Designing a minibinder against an archaeal ArsR family regulator

A glycine lay in the middle of a helix at the binding site on the target, an ArsR family transcriptional regulator from Archaea. Having no side chain, it left room for binder residues to approach the helix backbone.

Target sequence: MLFVSEEALKKLGFVLASKYRVEIVRQLALSPMTPSQIARRTGIHISHVSLTLRDLAKENIVRCVNPERKKGRLYILTDTGKWIAKRVMMMKK

Starting minibinder, 84 residues: QLSKKTLKLIKKRIKLMEELIKYFEENNRRNEEYARRYAAGGGGGDDDDDDDAPPPPPPPPPYTDEEFVEHVLPVFLAAMLEMQ

Structure prediction before any mutation:
């Protein structure tokens, strides 16, 4: 579907540079999730999850479906995020 | 002799590898800053008035050289080779 572009590859590098970004992208590949759900599943502190989601959203890797809410914000992968997730899911830890 | 098109491709791939390095350097810098703030008592130097919240735990350890070479770099290189 998406062709590999220079921009997509740069965003892949951005994700790969942080273990938190990698793990959060992996979780969102399984289903849409709130920051609290991600924190529970990963063991990452909620403040780091929120900061990481903000960074990923700035890069258009994730998107908040219901941004008007203050709590219970649901995040999904964008098409770029899905492309990245396929590659991150093959990565070993 | 290599064509101008081939040389341009090589230059582009080098630039992309430099971008990857920049991301790792930035992430390392951010993690070191968090670790210093955590060791110094978890409040930082500025007054944001988050006194009731416990300090966040430090970020995870950075990638080791082995993790980078064996797990991160192959994923990035494979994607770069797919790029047109």
């Amino acid at each position: 579907m998406l062709f590999v572009s220079e921009e997509a590859l740069k965003k892949l590098g951005f994700v790969l540079a942080s273990k938190y970004r990698v793990e959060i992208v992996r979780q969102l590949a399984l289903s849409p999730m709130t920051p609290s759900q991600i924190a529970r599943r990963t063991g990452i502190h909620i403040s780091h999850v929120s900061l990481t989601l903000r960074d990923l959203a700035k890069e258009n890797i994730v998107r908040c479906v219901n941004p008007e809410r203050k709590k219970g914000r649901l995040y999904i992968l964008t098409d770029t995020g899905k492309w990245i997730a396929k590659r991150v899911m093959m990565m070993k830890k | 002799q290599l064509s101008k098109k081939t040389l341009k491709l090589i230059k582009k791939r080098i630039k992309l590898m430099e971008e990857l390095i920049k991301y790792f350097e930035e992430n390392n810098r951010r993690n070191e800053e968090y670790a210093r703030r955590y060791a110094a008592g978890g409040g930082g130097g500025d007054d944001d008035d988050d006194d009731d919240a416990p300090p966040p735990p430090p970020p995870p350890p950075p990638y080791t050289d082995e993790e980078f070479v064996e797990h991160v770099l192959p994923v990035f290189l494979a994607a770069m080779l797919e790029m047109q």

The binder's two helices met this glycine, target G13, and its nonpolar neighbours, while a proline-rich loop ran past target K19, Y20 and H48. All structures and outcomes here were computed rather than measured, and real binding may differ. Each mutant was made from, and compared with, the best design so far, called the working design. Residues belong to the binder unless identified as the target's.

1. R to K at position 30 was predicted to be tolerated, with no real change. In the first helix, arginine had formed a salt bridge with target D55 while lying near the like charge of target R21. Lysine lost the bridge and stayed near that charge, suggesting that the bridge contributed little. R30 was kept.

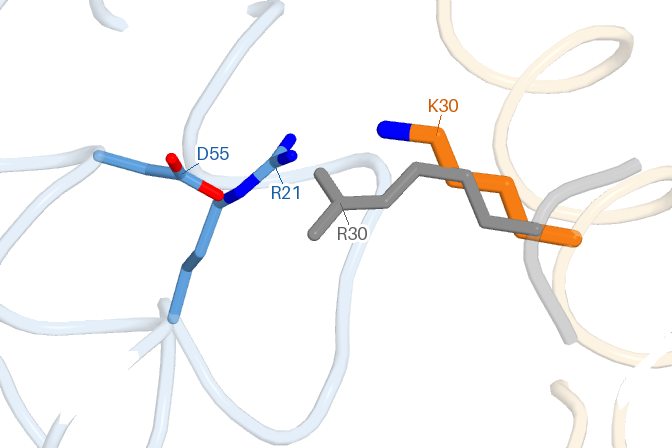
R to K at position 30, with the old side chain gray, the new one orange, and target R21 and D55 blue. Each close-up shows one of several predicted models, with close polar atoms joined by dashes; the discussion ignores those that don't recur across predictions.

2. Together, L to Y at position 16, N to G at position 27 and F to M at position 76 were predicted to be severely damaging. Y16 lost target E6 and K10, G27 lost a hydrogen bond to the backbone of target A17, and M76 lost target L9 and G13. The binder shifted, and Y23 left target G13 and F14. No single mutation could be blamed.

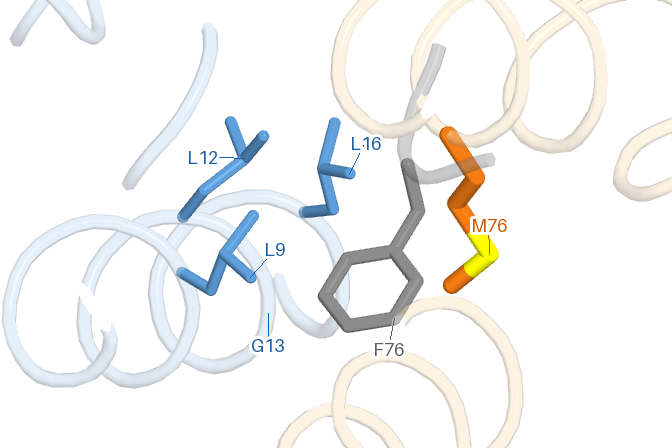
F to M at position 76, beside target L9, L12, G13 and L16.

3. A mutant combining P to G at position 61, E to W at position 67 and E to Y at position 82 was predicted to be very damaging. The original residues had supplied a backbone hydrogen bond to target K19 and salt bridges to target K19 and R87. The mutant could not be placed reliably, perhaps because both acidic partners were gone.

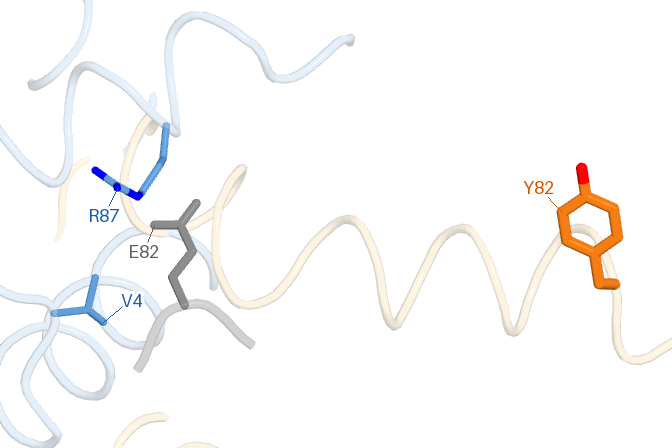
E to Y at position 82, overlaid on the earlier pose near target V4 and R87.

4. Alone, F to M at position 76 was predicted to be damaging. From the second helix, phenylalanine had spanned target L9, G13 and L16, whereas methionine reached only the last. A broad ring probably covered the glycine better than a flexible chain could.

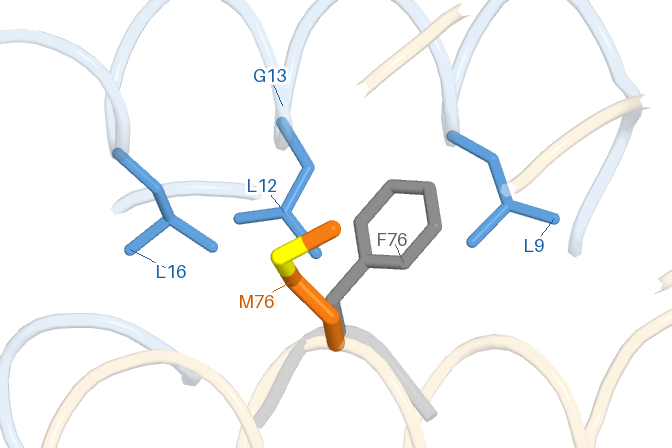
F to M at position 76, with target L9, L12, G13 and L16.

5. E to D at position 19 was predicted to be advantageous. Glutamate in the first helix had rested against target K10, which the shorter aspartate only grazed. The contacts did not explain the gain, but D19 entered the working design.

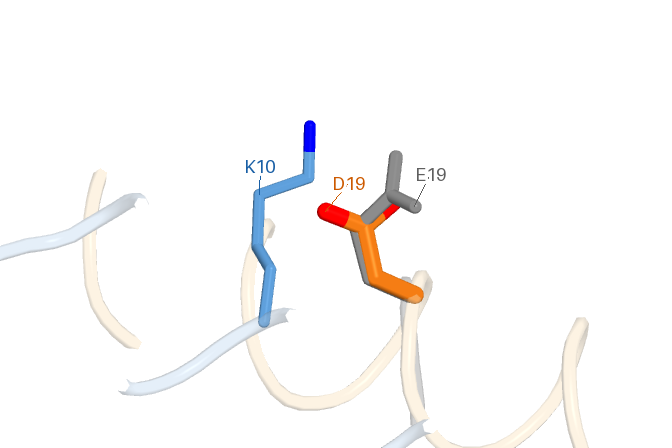
E to D at position 19, beside target K10.

6. Y to F at position 23, P to S at position 62 and Y to F at position 63 were jointly predicted to be advantageous. F23 kept target G13 and F14 and added K10, while S62 lost a backbone hydrogen bond to target K19. F63 gave up a hydrogen bond to the backbone of target L16 and gained contact with target A17. Rings without hydroxyls may have suited these largely nonpolar surfaces. All three mutations were carried forward.

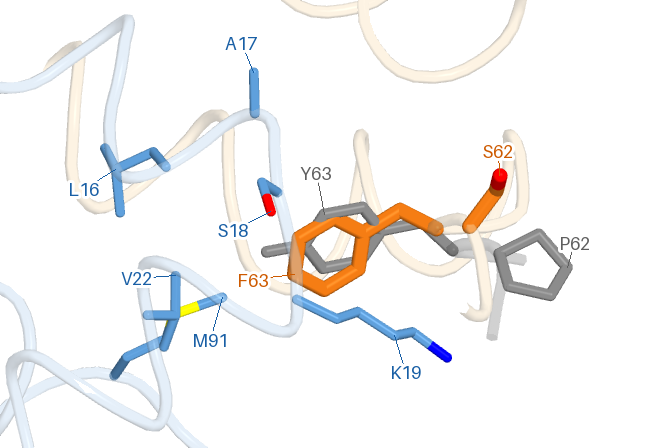
Y to F at position 63 and P to S at position 62, near target L16, A17, S18 and K19.

7. The mutation H to N at position 71 was predicted to be neutral. This second-helix position exchanged contact with target K92 for target K93, at the chain's end, where fit may matter little. H71 stayed.

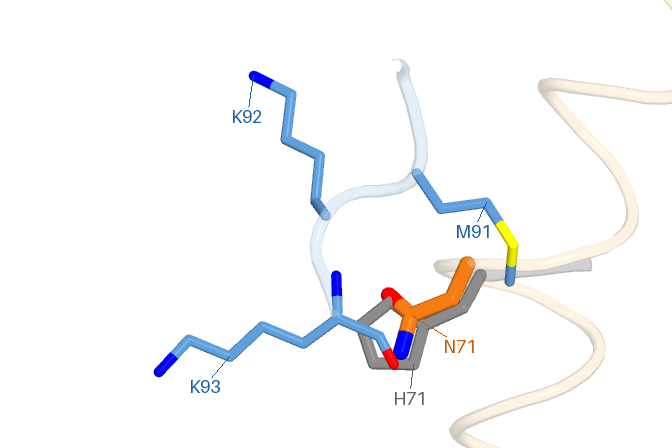
H to N at position 71, with target M91, K92 and K93.

8. Combining L to Y at position 20, N to F at position 27 and E to Q at position 67 was predicted to be damaging. Y20 added a hydrogen bond to the backbone of target G13, but F23 lost target K10 and G13, possibly through crowding. F27 lost the hydrogen bond to target A17, and Q67 reduced the salt bridge with target K19 to a hydrogen bond. Any of these could have contributed.

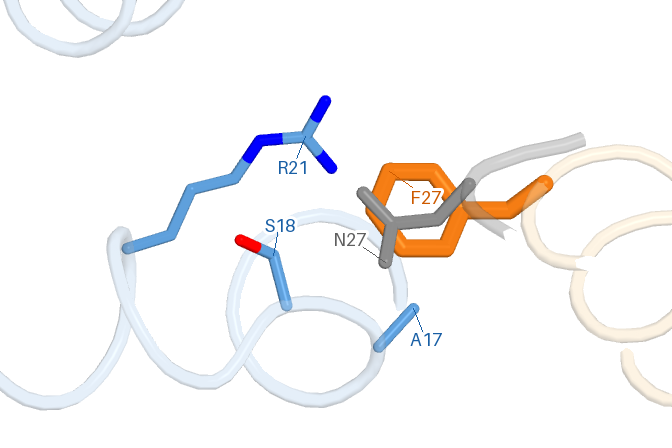
N to F at position 27, beside target A17, S18 and R21.

9. P to I at position 57 was predicted to be tolerated, without benefit. Both residues lay against target H45 and H48, so this loop contact apparently did not require the proline ring. The working design was unchanged.

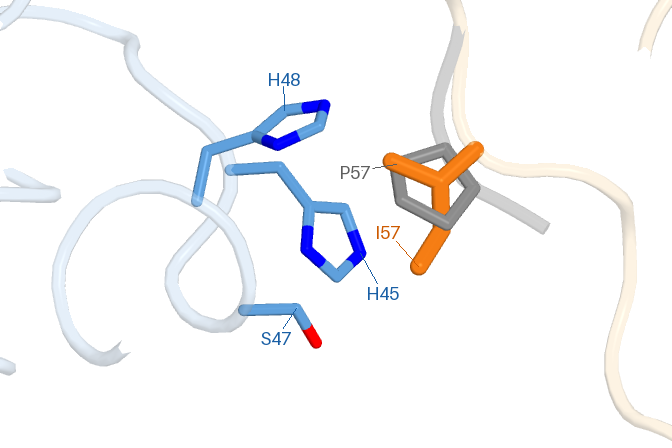
P to I at position 57, with target H45, S47 and H48.

10. For L to Y at position 20, R to Y at position 30 and V to F at position 75, the predicted effect was severely damaging. No dependable arrangement of the complex emerged. L20 had touched target G13, R30 had paired with target D55, and V75 had nestled among target L16, R87 and M91. The aromatic replacements may have been too bulky.

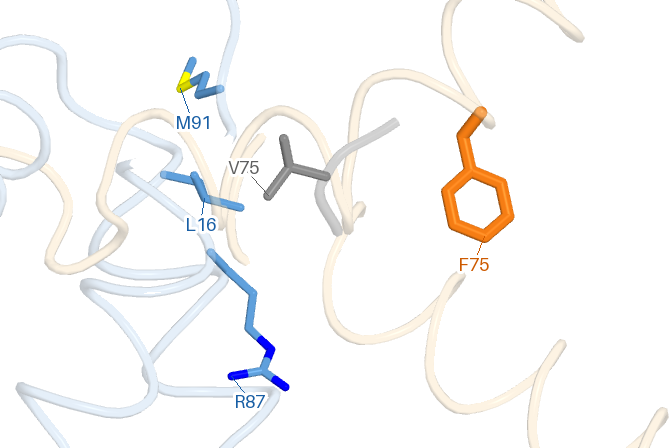
V to F at position 75, overlaid on the earlier pose near target L16, R87 and M91.

11. N to D at position 27, P to I at position 57 and M to L at position 83 were predicted to be advantageous as a set. D27 kept target S18 but lost target A17, and I57 preserved the histidine contacts. L83 lay against target S5, E6 and L9, whereas methionine had touched target V4. Since I57 alone had been neutral, the gain probably involved D27 or the broader packing of L83. The working design took all three.

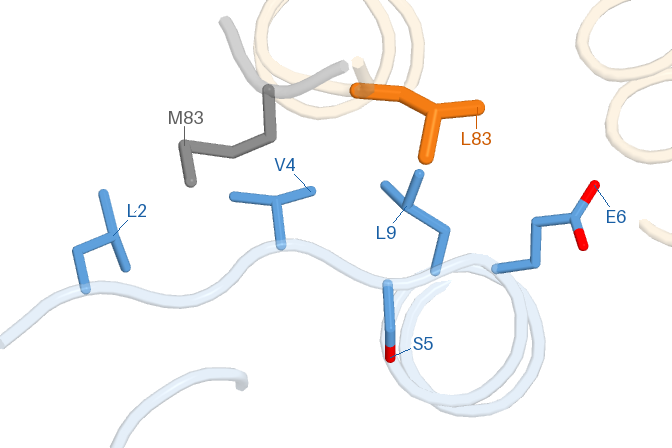
M to L at position 83, near target V4, S5, E6 and L9.

12. Together, F to Y at position 23, F to Y at position 63 and E to A at position 66 were predicted to be damaging. Y23 kept the same contacts. Y63 regained its hydrogen bond to target L16 but lost packing against target A17, S18 and M91. This again suggested a preference for phenylalanine, although position 66, which made no lasting target contact, could have acted indirectly.

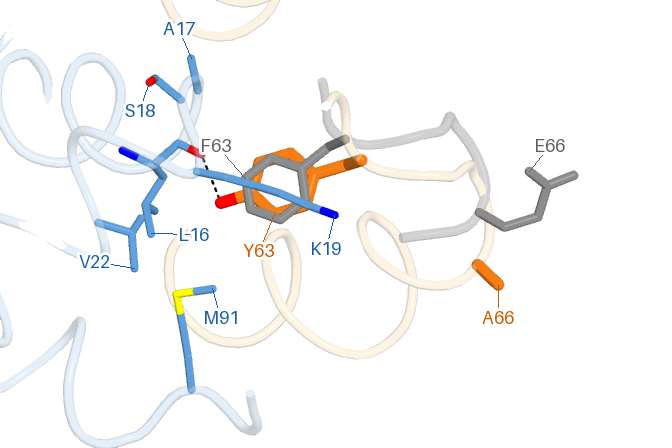
F to Y at position 63 and E to A at position 66, with target L16, A17, S18, K19 and M91.

13. The mutant with K to R at position 12, F to V at position 23 and F to L at position 76 was predicted to be highly damaging. V23 and L76 both lost target G13, as did the unchanged L20. New salt bridges, from R12 to target E6 and from D19 to target K10, apparently could not make up for uncovering the glycine.

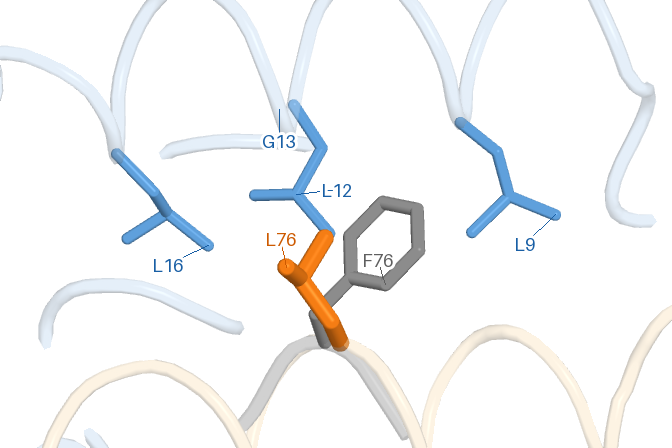
F to L at position 76, beside target L9, L12, G13 and L16.

14. P to K at position 59, P to L at position 60 and E to Y at position 82 were collectively predicted to be very damaging. The binder's placement became uncertain. P60 had rested on target Y20 and H48, which P59 only brushed, and E82 had paired with target R87. A looser loop or the missing salt bridge could have been responsible. Mutant 3 had also carried Y82, but neither isolated it.

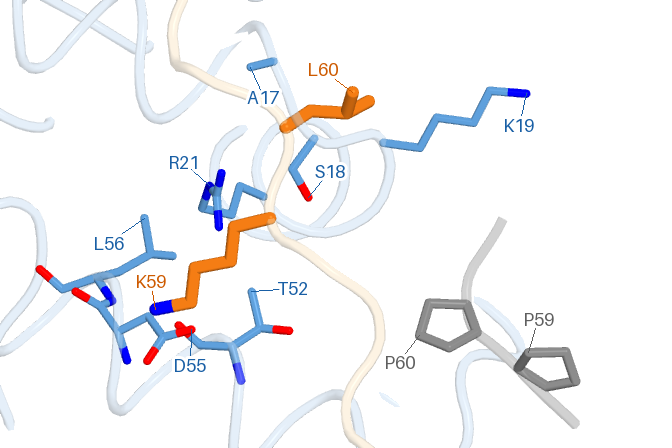
P to L at position 60 and P to K at position 59, overlaid on the earlier pose with target S18, K19, R21 and D55.

15. Introducing I to F at position 21, F to Q at position 23 and F to Y at position 63 was predicted to be strongly damaging. Position 21 had no consistent target contact before or after. The polar Q23 touched target F14 and A17 but left target K10 and G13, while Y63 recovered its hydrogen bond and lost target M91. Removing a ring from the glycine was again a plausible cause.

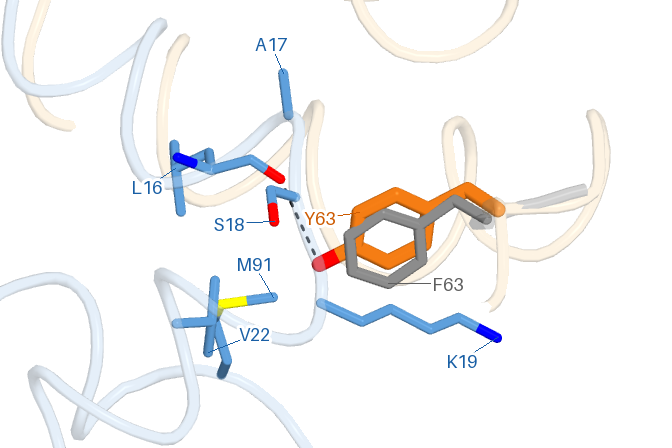
F to Y at position 63, near target L16, A17, S18, K19 and M91.

16. L to W at position 16, L to K at position 20 and P to F at position 58 were together predicted to be severely damaging. No trustworthy binding geometry was found. The leucines had covered target E6, L9 and G13, and the backbone of P58 had hydrogen-bonded to target H48. Added bulk and a charge beside the glycine may have disrupted the packing between helices.

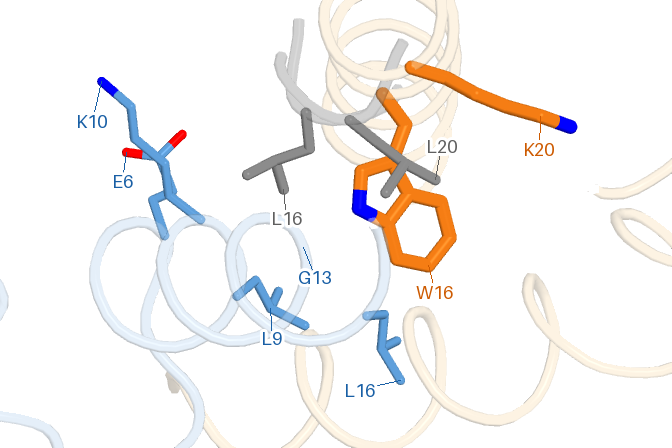
L to W at position 16 and L to K at position 20, overlaid on the earlier pose near target E6, L9, K10 and G13.

The best design overall was mutant 11, predicted to be far better than the start, with a confidently modelled interface. It carried D19, F23, D27, I57, S62, F63 and L83.

Final sequence: QLSKKTLKLIKKRIKLMEDLIKFFEEDNRRNEEYARRYAAGGGGGDDDDDDDAPPPIPPPPSFTDEEFVEHVLPVFLAAMLELQ

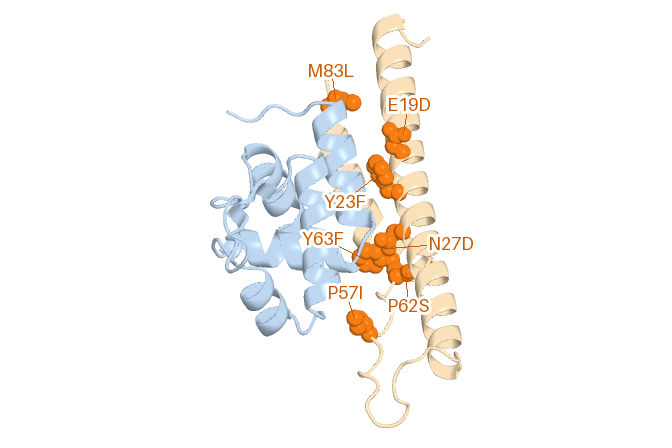
The final complex, with the target pale blue, the binder pale orange and side chains that differ from the start as orange spheres.

The predictions favored nonpolar cover over target G13 and its neighbours, supplied by L16, L20, F23 and F76. The evidence was most direct for the ring at position 76. Around this core they favored phenylalanine at 63, leucine at 83 and aspartate at 19, though only the last was tested alone. The best design also retained a compact V75, P60 against target Y20 and H48, and acidic residues at 67 and 82 facing target K19 and R87. Positions 30, 57 and 71 each tolerated a substitution.

The changes to avoid, inferred mostly from combined mutations, were smaller or more polar residues at 23 and 76, bulky or charged ones at 16 and 20, and removal of the acids at 67 and 82. Extra hydrogen bonds or salt bridges did not rescue mutants that lost packing over the target's glycine.